Swapping residues in a nanobody against a colicin D immunity protein domain

The target is a colicin D immunity protein domain-containing protein from Nitrospira sp.: MNYRTQLMKRIEALLSGQCSVEEFRENYYYYFLEEVPDDALDDDELYFFGDIQEMLDQTADDLDEEHRKHGWMSNEEYIAWVRKDLEAFLMGKYDPSGKEK

The starting nanobody, numbered sequentially along its chain, is: DVQLVESGGGLVQAGGSLGLSCAASGTDSILYIMGWYRQAPGKQREMVATSVLAWFTLYADSAKGRFTISRDNAKNTVYLQMNSLKPEDTAVYYCNYIDAYLLSDEGTYWGQGTQVTVSS

Modelled complex:
Amino acid sequence: MNYRTQLMKRIEALLSGQCSVEEFRENYYYYFLEEVPDDALDDDELYFFGDIQEMLDQTADDLDEEHRKHGWMSNEEYIAWVRKDLEAFLMGKYDPSGKEK
Amino acid sequence: DVQLVESGGGLVQAGGSLGLSCAASGTDSILYIMGWYRQAPGKQREMVATSVLAWFTLYADSAKGRFTISRDNAKNTVYLQMNSLKPEDTAVYYCNYIDAYLLSDEGTYWGQGTQVTVSS
Repeated sequence: MNYRTQLMKRIEALLSGQCSVEEFRENYYYYFLEEVPDDALDDDELYFFGDIQEMLDQTADDLDEEHRKHGWMSNEEYIAWVRKDLEAFLMGKYDPSGKEK
Repeated sequence: DVQLVESGGGLVQAGGSLGLSCAASGTDSILYIMGWYRQAPGKQREMVATSVLAWFTLYADSAKGRFTISRDNAKNTVYLQMNSLKPEDTAVYYCNYIDAYLLSDEGTYWGQGTQVTVSS
């Protein structure tokens, strides 16, 4: 089982508009926590996929000033944040020399 | 399996321009890195320009200001517009595709290469 591929497919569905944030919460959040074994991912992957999961706890359509004060984001803001986080993650992995271990 | 079809190489005089294209098939993903590398005889393959997803690009110092990479996600195609070509740009140009799901050699694909020759 390639757990990173399954996690990435769920992220792709969110970013392409194939699923809503609410569907992503059901399909990604519990998959990461309950189906992915602790040792299936390296540390960088755990931080990346984990950050995406954890930020869902601070994401909602209806935000009041108190949520905003504590760093909550709207669904639209969450999607934009995920896109930037994914870009940063990929830039950390990509080796432009064309060879890496 | 991803398959890459490159086109656009050829012979051009110094100062001229060429456009390369590379179409990827066998994938429905938008999560990939595509780019262009080149290899001159007796030299190591080097990155020329890379598109990371749809909105981030990298250029080798030798390409900055002269080459432009662009991407059409609807066609899974990456383009390299090369202007102000110099004899030093003579090389085989390879399209590169990296599957963001795998981020590994297993998810890395290379085109067959297209010769670009710049005469003085």

Every structure and every effect on binding described here is a computed prediction, and none is a measurement.

The first mutant is D28K+L31K, in the binder's CDR1. Asp28 only grazes the target's Glu12, while Leu31 rests against it. Under these swaps, the interface is predicted to become weaker. No reliable bound arrangement emerges, so the new contacts are unknown. Lysines might seem natural partners for a glutamate, but position 31 also lies near the target's Met8, Leu15 and Leu86, which may suit a charge poorly.

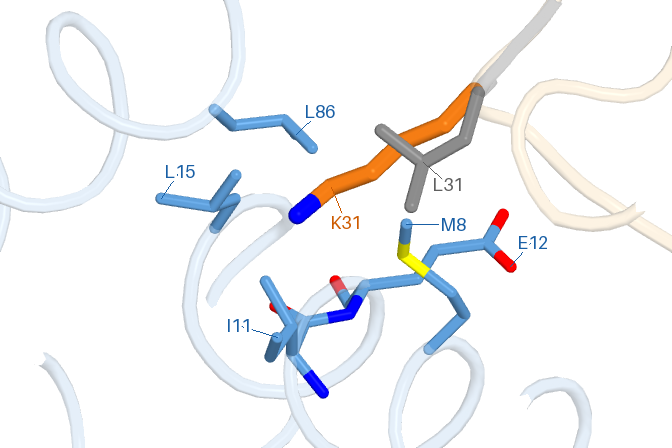
L31K laid onto the earlier pose near target Met8, Glu12, Leu15 and Leu86, with the old side chain gray, the new one orange and target residues blue. The close-ups each come from a single predicted structure, whose polar contacts are dashed; some don't hold up in repeat predictions, and the text doesn't count them.

Next comes L31K+I98M. Binder Leu31 touches target Glu12, and Ile98 in CDR3 lies against target Tyr94. The prediction for this pair is unfavorable. Again the binder finds no dependable placement. Lys31 is common to both mutants and so falls under suspicion, though its partner swaps could also be responsible.

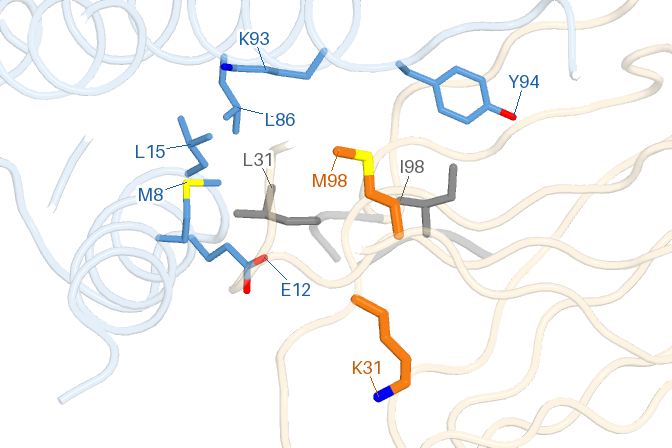
L31K+I98M with target Met8, Glu12, Leu15 and Tyr94.

L31W changes only the binder leucine that meets target Glu12. Once it is made, the binder is expected to grip the target more loosely than the starting design does. The modelled complex is too uncertain to read for contacts. Tryptophan keeps the position hydrophobic, so its large, rigid ring is the likely difficulty.

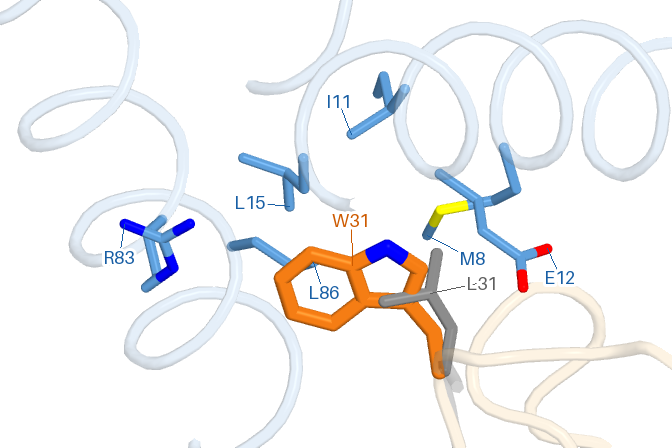
L31W laid onto the earlier pose near target Met8, Glu12, Leu15 and Leu86.

In D28K+I30K, the binder gives up Asp28, at the fringe of target Glu12, and Ile30, which leans on that glutamate and hydrogen-bonds to it through its backbone. This mutant seems, by prediction, to bind less strongly than the starting design. Its position on the target is unresolved. Adding positive charge near Glu12 may not make up for losing a nonpolar side chain.

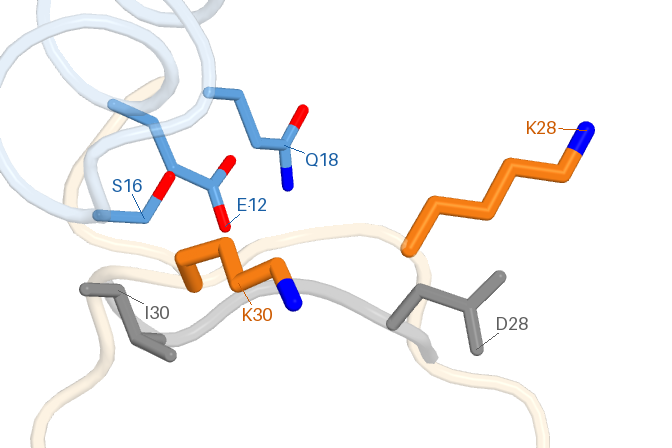
D28K+I30K laid onto the earlier pose near target Glu12, Ser16 and Gln18.

L58V+I98T+A100D alters a set of hydrophobic contacts. The binder's Leu58 in CDR2 covers target Met91 and Tyr94, Ile98 touches Tyr94, and Ala100 touches Leu90. Under these swaps, the computed interface becomes weaker, and no trustworthy pose is found. Smaller or more polar side chains plausibly suit this greasy surface poorly, but the swaps cannot be judged separately. The starting design remains the best so far.

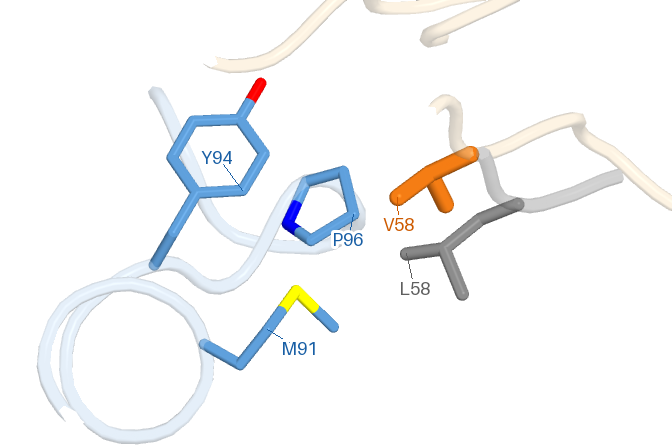
L58V with target Met91, Tyr94 and Pro96.

I33Y+L58I+Y101L spans all the CDRs. Binder Ile33 touches target Tyr94, and Leu58 touches Met91 and Tyr94. Binder Tyr101 lies along target Thr5, Met8 and Lys9 and hydrogen-bonds to Glu12. The combination is predicted to be favorable, and it becomes the best design so far.

The new Tyr33 contacts target Leu90 and Tyr94 and hydrogen-bonds to the Leu90 backbone, while Ile58 keeps the leucine's partners. Leu101 sits against target Met8, Lys9 and Glu12, with its backbone bonded to Thr5. The lost hydroxyl bond to Glu12 thus appears dispensable, although no single swap can claim the gain.

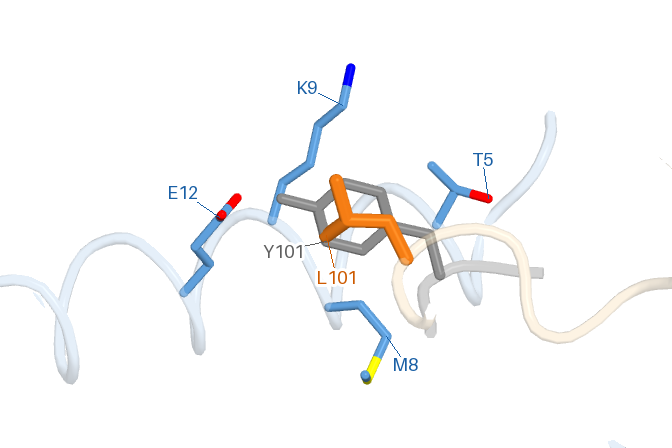
Y101L with target Thr5, Met8, Lys9 and Glu12.

L103Y replaces a CDR3 leucine that touches the target's Arg4, Phe89 and Lys93. With it, the binder is expected to hold on about as tightly as the best design so far, so Leu103 stays. The tyrosine keeps the Lys93 contact and hydrogen-bonds to the backbones of target Lys93 and Asp95, but leaves Arg4 and Phe89. The gains and losses may simply cancel.

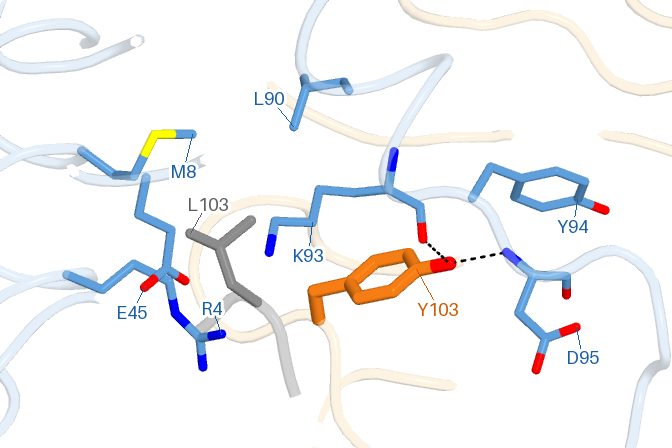
L103Y with target Arg4, Lys93, Tyr94 and Asp95.

L53M+W55F+F56V reworks CDR2. Binder Leu53 meets target Leu86 and Leu90, Trp55 meets Arg83, and Phe56 spans Glu87 and Met91. The mutant appears in the prediction to bind less strongly than the best design so far, and is dropped.

Met53 and Phe55 retain those partners, but Val56 no longer reaches Met91. The binder shifts, gaining contacts around target Pro96 while its Tyr37 and Thr50 lose their hydrogen bonds to target Tyr94. That disturbance may explain the decline.

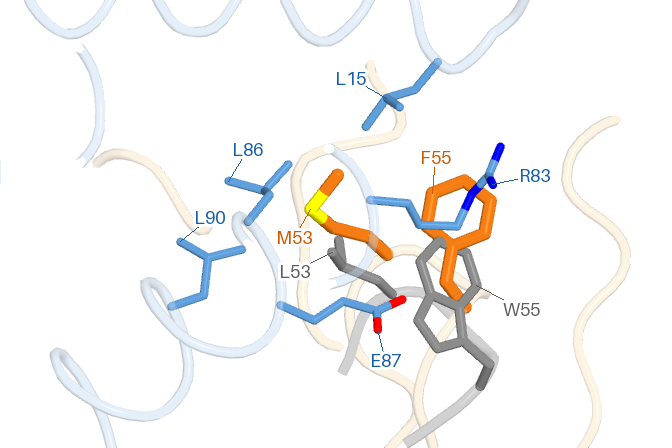
L53M+W55F with target Arg83, Leu86, Glu87 and Leu90.

T50K replaces the binder's CDR2 threonine, which both nestles against target Tyr94 and hydrogen-bonds to it. Under this swap, the interface is predicted to become far weaker, and no convincing complex forms in the model. A long, charged lysine probably cannot fit where a compact hydroxyl-bearing residue sits.

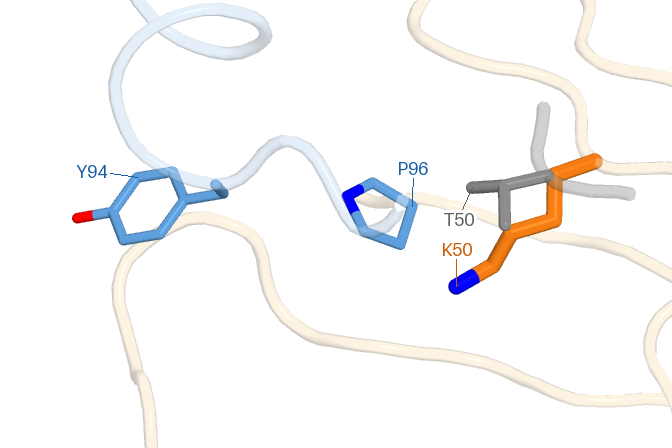
T50K with target Tyr94 and Pro96.

Y33I restores the original residue in place of binder Tyr33, which touches target Leu90 and Tyr94 and bonds to the Leu90 backbone. The predicted effect is essentially nil, and Tyr33 stays. Isoleucine keeps only the Tyr94 contact. The tyrosine's extra hydrogen bond therefore seems to add little, and the earlier gain may owe more to Ile58 or Leu101.

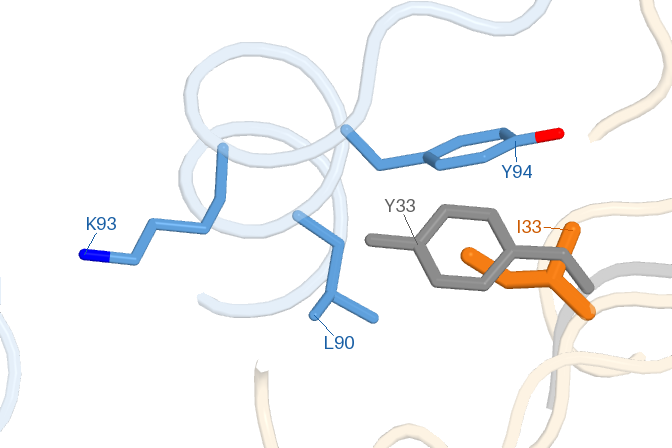
Y33I with target Leu90, Lys93 and Tyr94.

D28H changes binder Asp28, which now has no consistent contact with the target. Once it is made, the computed grip is about as tight as that of the best design so far, and the swap is not kept. Histidine finds no steady partner either, as suits a position outside the interface.

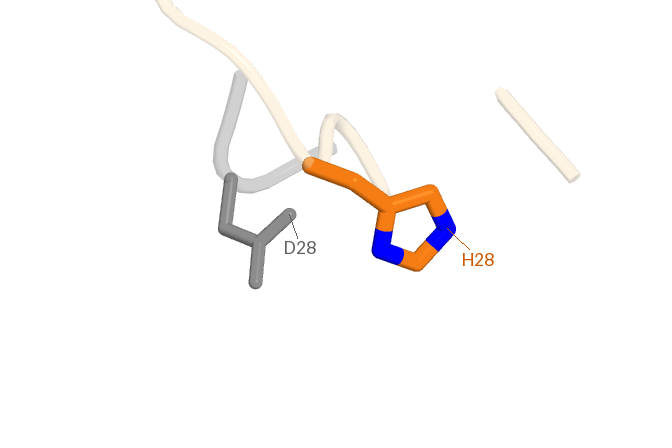
D28H with the old binder laid onto the new pose, and no target residue close enough to draw.

In I30F+F56K, binder Ile30 starts out against target Glu12 and Ser16, with its backbone bonded to Glu12, and Phe56 lies over target Glu87 and Met91. This mutant is predicted to bind more strongly and takes over as the best design so far.

Phe30 preserves the isoleucine's contacts and extends to target Leu15. Lys56 still lies along Glu87 and Met91 and adds a salt bridge to Glu87. Lysine's hydrocarbon stem can stand in for a ring while its tip pairs with an acid. Either swap, or both, could supply the gain.

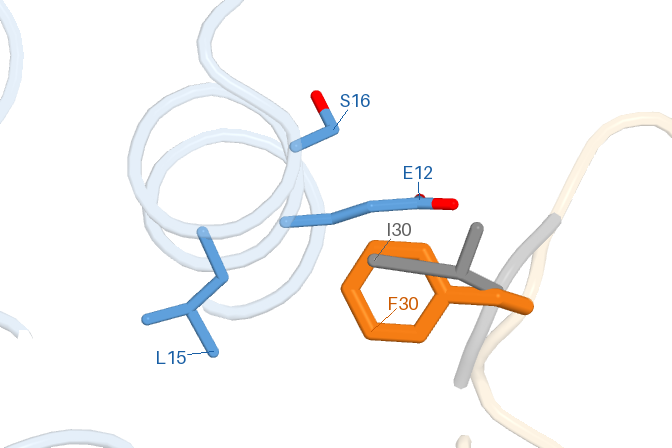
I30F with target Glu12, Leu15 and Ser16.

The next mutant is S29D+Y33I+I58V. Binder Ser29 hydrogen-bonds to target Glu12. Binder Tyr33 now touches target Leu90, Tyr94 and Pro96, bonding to the backbones of the first two, and Ile58 touches Met91 and Pro96. Under these swaps, the modelled interface becomes weaker, so none is kept.

Asp29 puts a negative charge beside Glu12, Ile33 loses the hydrogen bonds, and Val58 retains only Met91. The binder's Tyr37 also loses its bond to target Tyr94. Since Y33I alone made little difference earlier, charge repulsion and the shorter valine are the likelier causes.

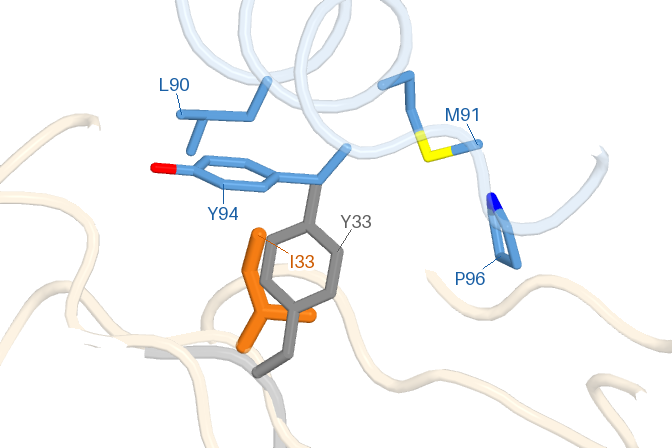
Y33I with target Leu90, Met91, Tyr94 and Pro96.

L103S shrinks binder Leu103, which at this stage touches only target Lys93. The prediction is favorable, and this mutant becomes the best design so far. Ser103 sits against target Arg4, and the backbone of binder Ala100 gains a hydrogen bond to that arginine, although binder Phe30 slips off target Ser16. Unlike leucine or tyrosine, a small serine may leave room for CDR3 to settle against Arg4.

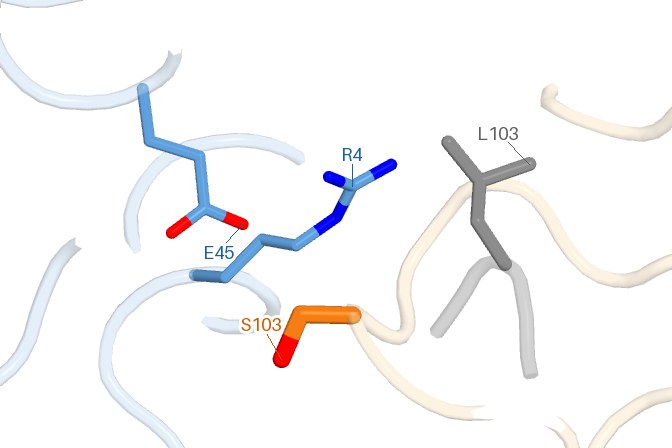
L103S with the old binder laid onto the new pose, near target Arg4 and Glu45.

L31M+W55S+D105Y follows. Binder Leu31 touches target Met8 and Glu12, Trp55 lies on Arg83 and Glu87, and Asp105 in CDR3 just brushes the target's Glu100 and Lys101. With these swaps, the binder is expected to grip more tightly, and all are carried forward.

Met31 reaches additionally to target Leu86, its flexible chain perhaps fitting where tryptophan could not. Ser55 hydrogen-bonds to target Glu87, while Tyr105 only skims Lys101. Binder Leu53 also picks up Glu87, and Ile98 loses target Tyr94. This mutant alone cannot show which swap matters.

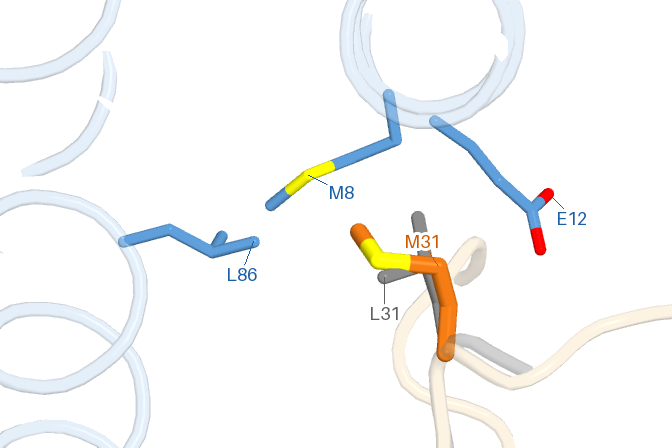
L31M with target Met8, Glu12 and Leu86.

M31L+S55W+D99N reverses two of those swaps and adds one in CDR3. Binder Met31 touches target Met8, Glu12 and Leu86, Ser55 bonds to Glu87, and Asp99 has no regular partner. The mutant seems, as modelled, to bind less strongly than the best design so far, and is set aside.

Leu31 loses Leu86, Trp55 trades the Glu87 bond for contact with target Arg83, and Asn99 stays unengaged. Binder Leu53 also parts from Glu87, and binder Leu101 loses a backbone-to-backbone bond with target Thr5.

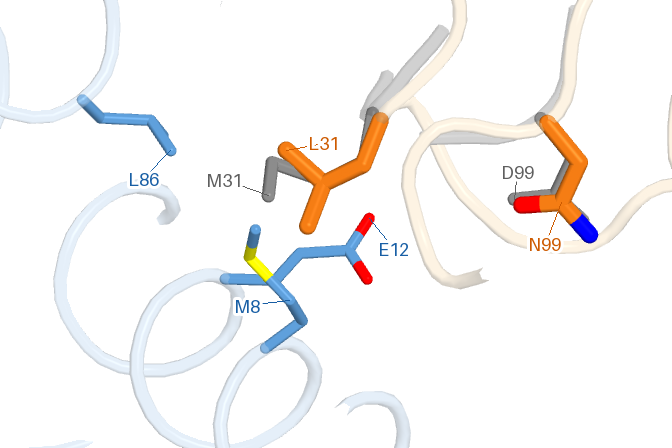
M31L+D99N with target Met8, Glu12 and Leu86.

M31L+D99N leaves Ser55 in place, changing only binder Met31, on target Met8, Glu12 and Leu86, and the unengaged Asp99. Under this pair, the predicted interface is neither stronger nor weaker, and the best design so far stands.

Leu31 again loses Leu86, apparently at little cost, and Asn99 makes no lasting contact. Because the previous mutant differs only by S55W, its decline traces to that swap. Serine probably suits position 55 because it bonds to Glu87 and lets the neighboring binder Leu53 approach.

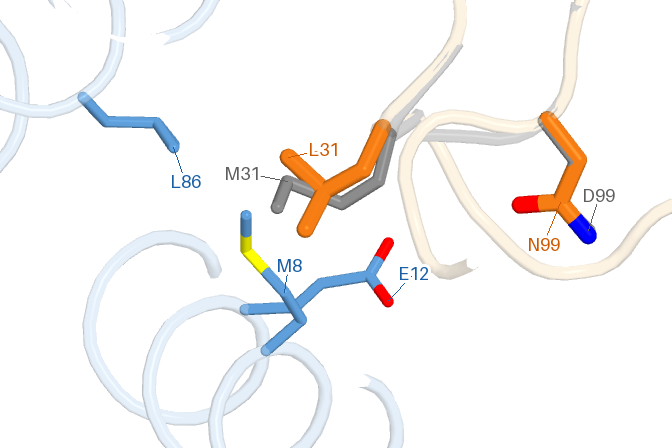
M31L+D99N beside target Met8, Glu12 and Leu86.

A100Y+L102K changes CDR3, where the backbones of binder Ala100 and Leu102 hydrogen-bond to target Arg4 and the alanine touches Leu90. The prediction is strongly unfavorable, and the swaps are discarded.

Tyr100 bonds to target Glu45 and contacts Phe89, Leu90 and Lys93, while Lys102 finds no stable partner. The Arg4 bonds disappear and the binder moves. Its Tyr32 gains contacts, but Ser29 and Phe30 lose their bonds to target Glu12, and Met31 leaves Met8. The bulky tyrosine may pry the binder out of place, though lysine beside an arginine could also contribute.

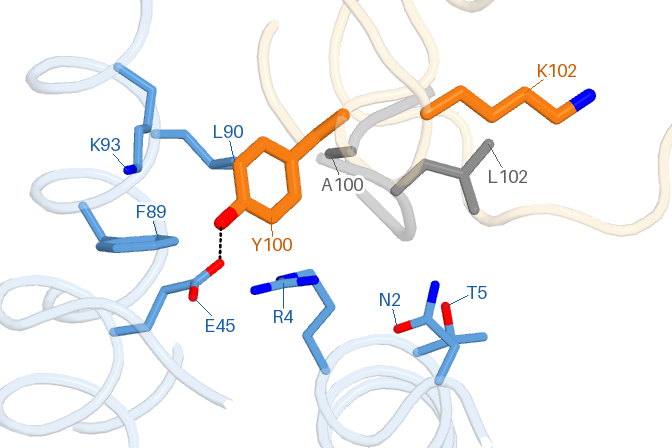
A100Y+L102K with target Arg4, Glu45, Phe89, Leu90 and Lys93.

The best design overall carries I30F+L31M+I33Y+W55S+F56K+L58I+Y101L+L103S+D105Y. Its interface is modelled with confidence, and it is predicted to bind far better than the start. Its sequence is: DVQLVESGGGLVQAGGSLGLSCAASGTDSFMYYMGWYRQAPGKQREMVATSVLASKTIYADSAKGRFTISRDNAKNTVYLQMNSLKPEDTAVYYCNYIDALLSSYEGTYWGQGTQVTVSS

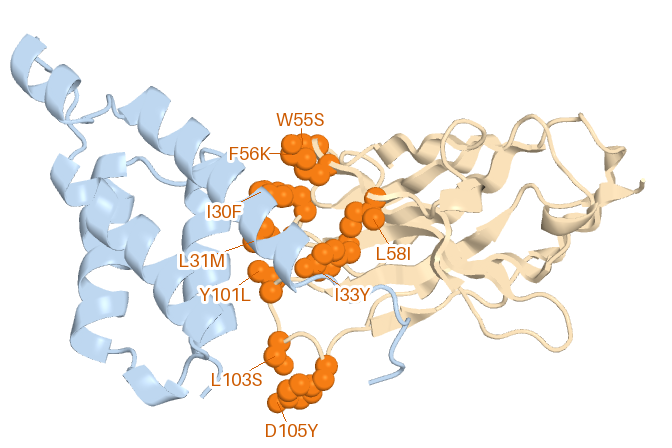
The whole final complex, with the target pale blue, the binder pale orange and side chains that differ from the start as orange spheres.

For this target, the predictions favor hydrophobic cover for the helix bearing Leu86, Leu90 and Met91, supplied by the binder's Val52, Leu53, Ile58 and small Ala100. The target's Tyr94 is held by hydrogen bonds from binder Tyr37 and Thr50, with tyrosine or isoleucine alongside at 33, while binder Tyr37 and Met47 cover target Pro96. Near target Glu87, serine is preferred to tryptophan at binder position 55. Lysine suits position 56, though its salt bridge does not persist in the final model.

On the target's first helix, the predictions favor hydrogen bonds to Glu12 from Ser29 and the backbone of residue 30. Around them sit nonpolar binder side chains: phenylalanine at 30, methionine or leucine at 31, and leucine at 101. The backbone of binder residues 100 to 102 holds target Arg4 and Thr5, apparently helped by a small residue at 103.

The clearest things to avoid in the binder are lysine at 50 and tryptophan at 31 or 55. Lysine at 30, 31 or 102, aspartate at 29, valine at 56 or 58, and a charged or bulky residue at 100 are also suspect, though each was tested only in combination.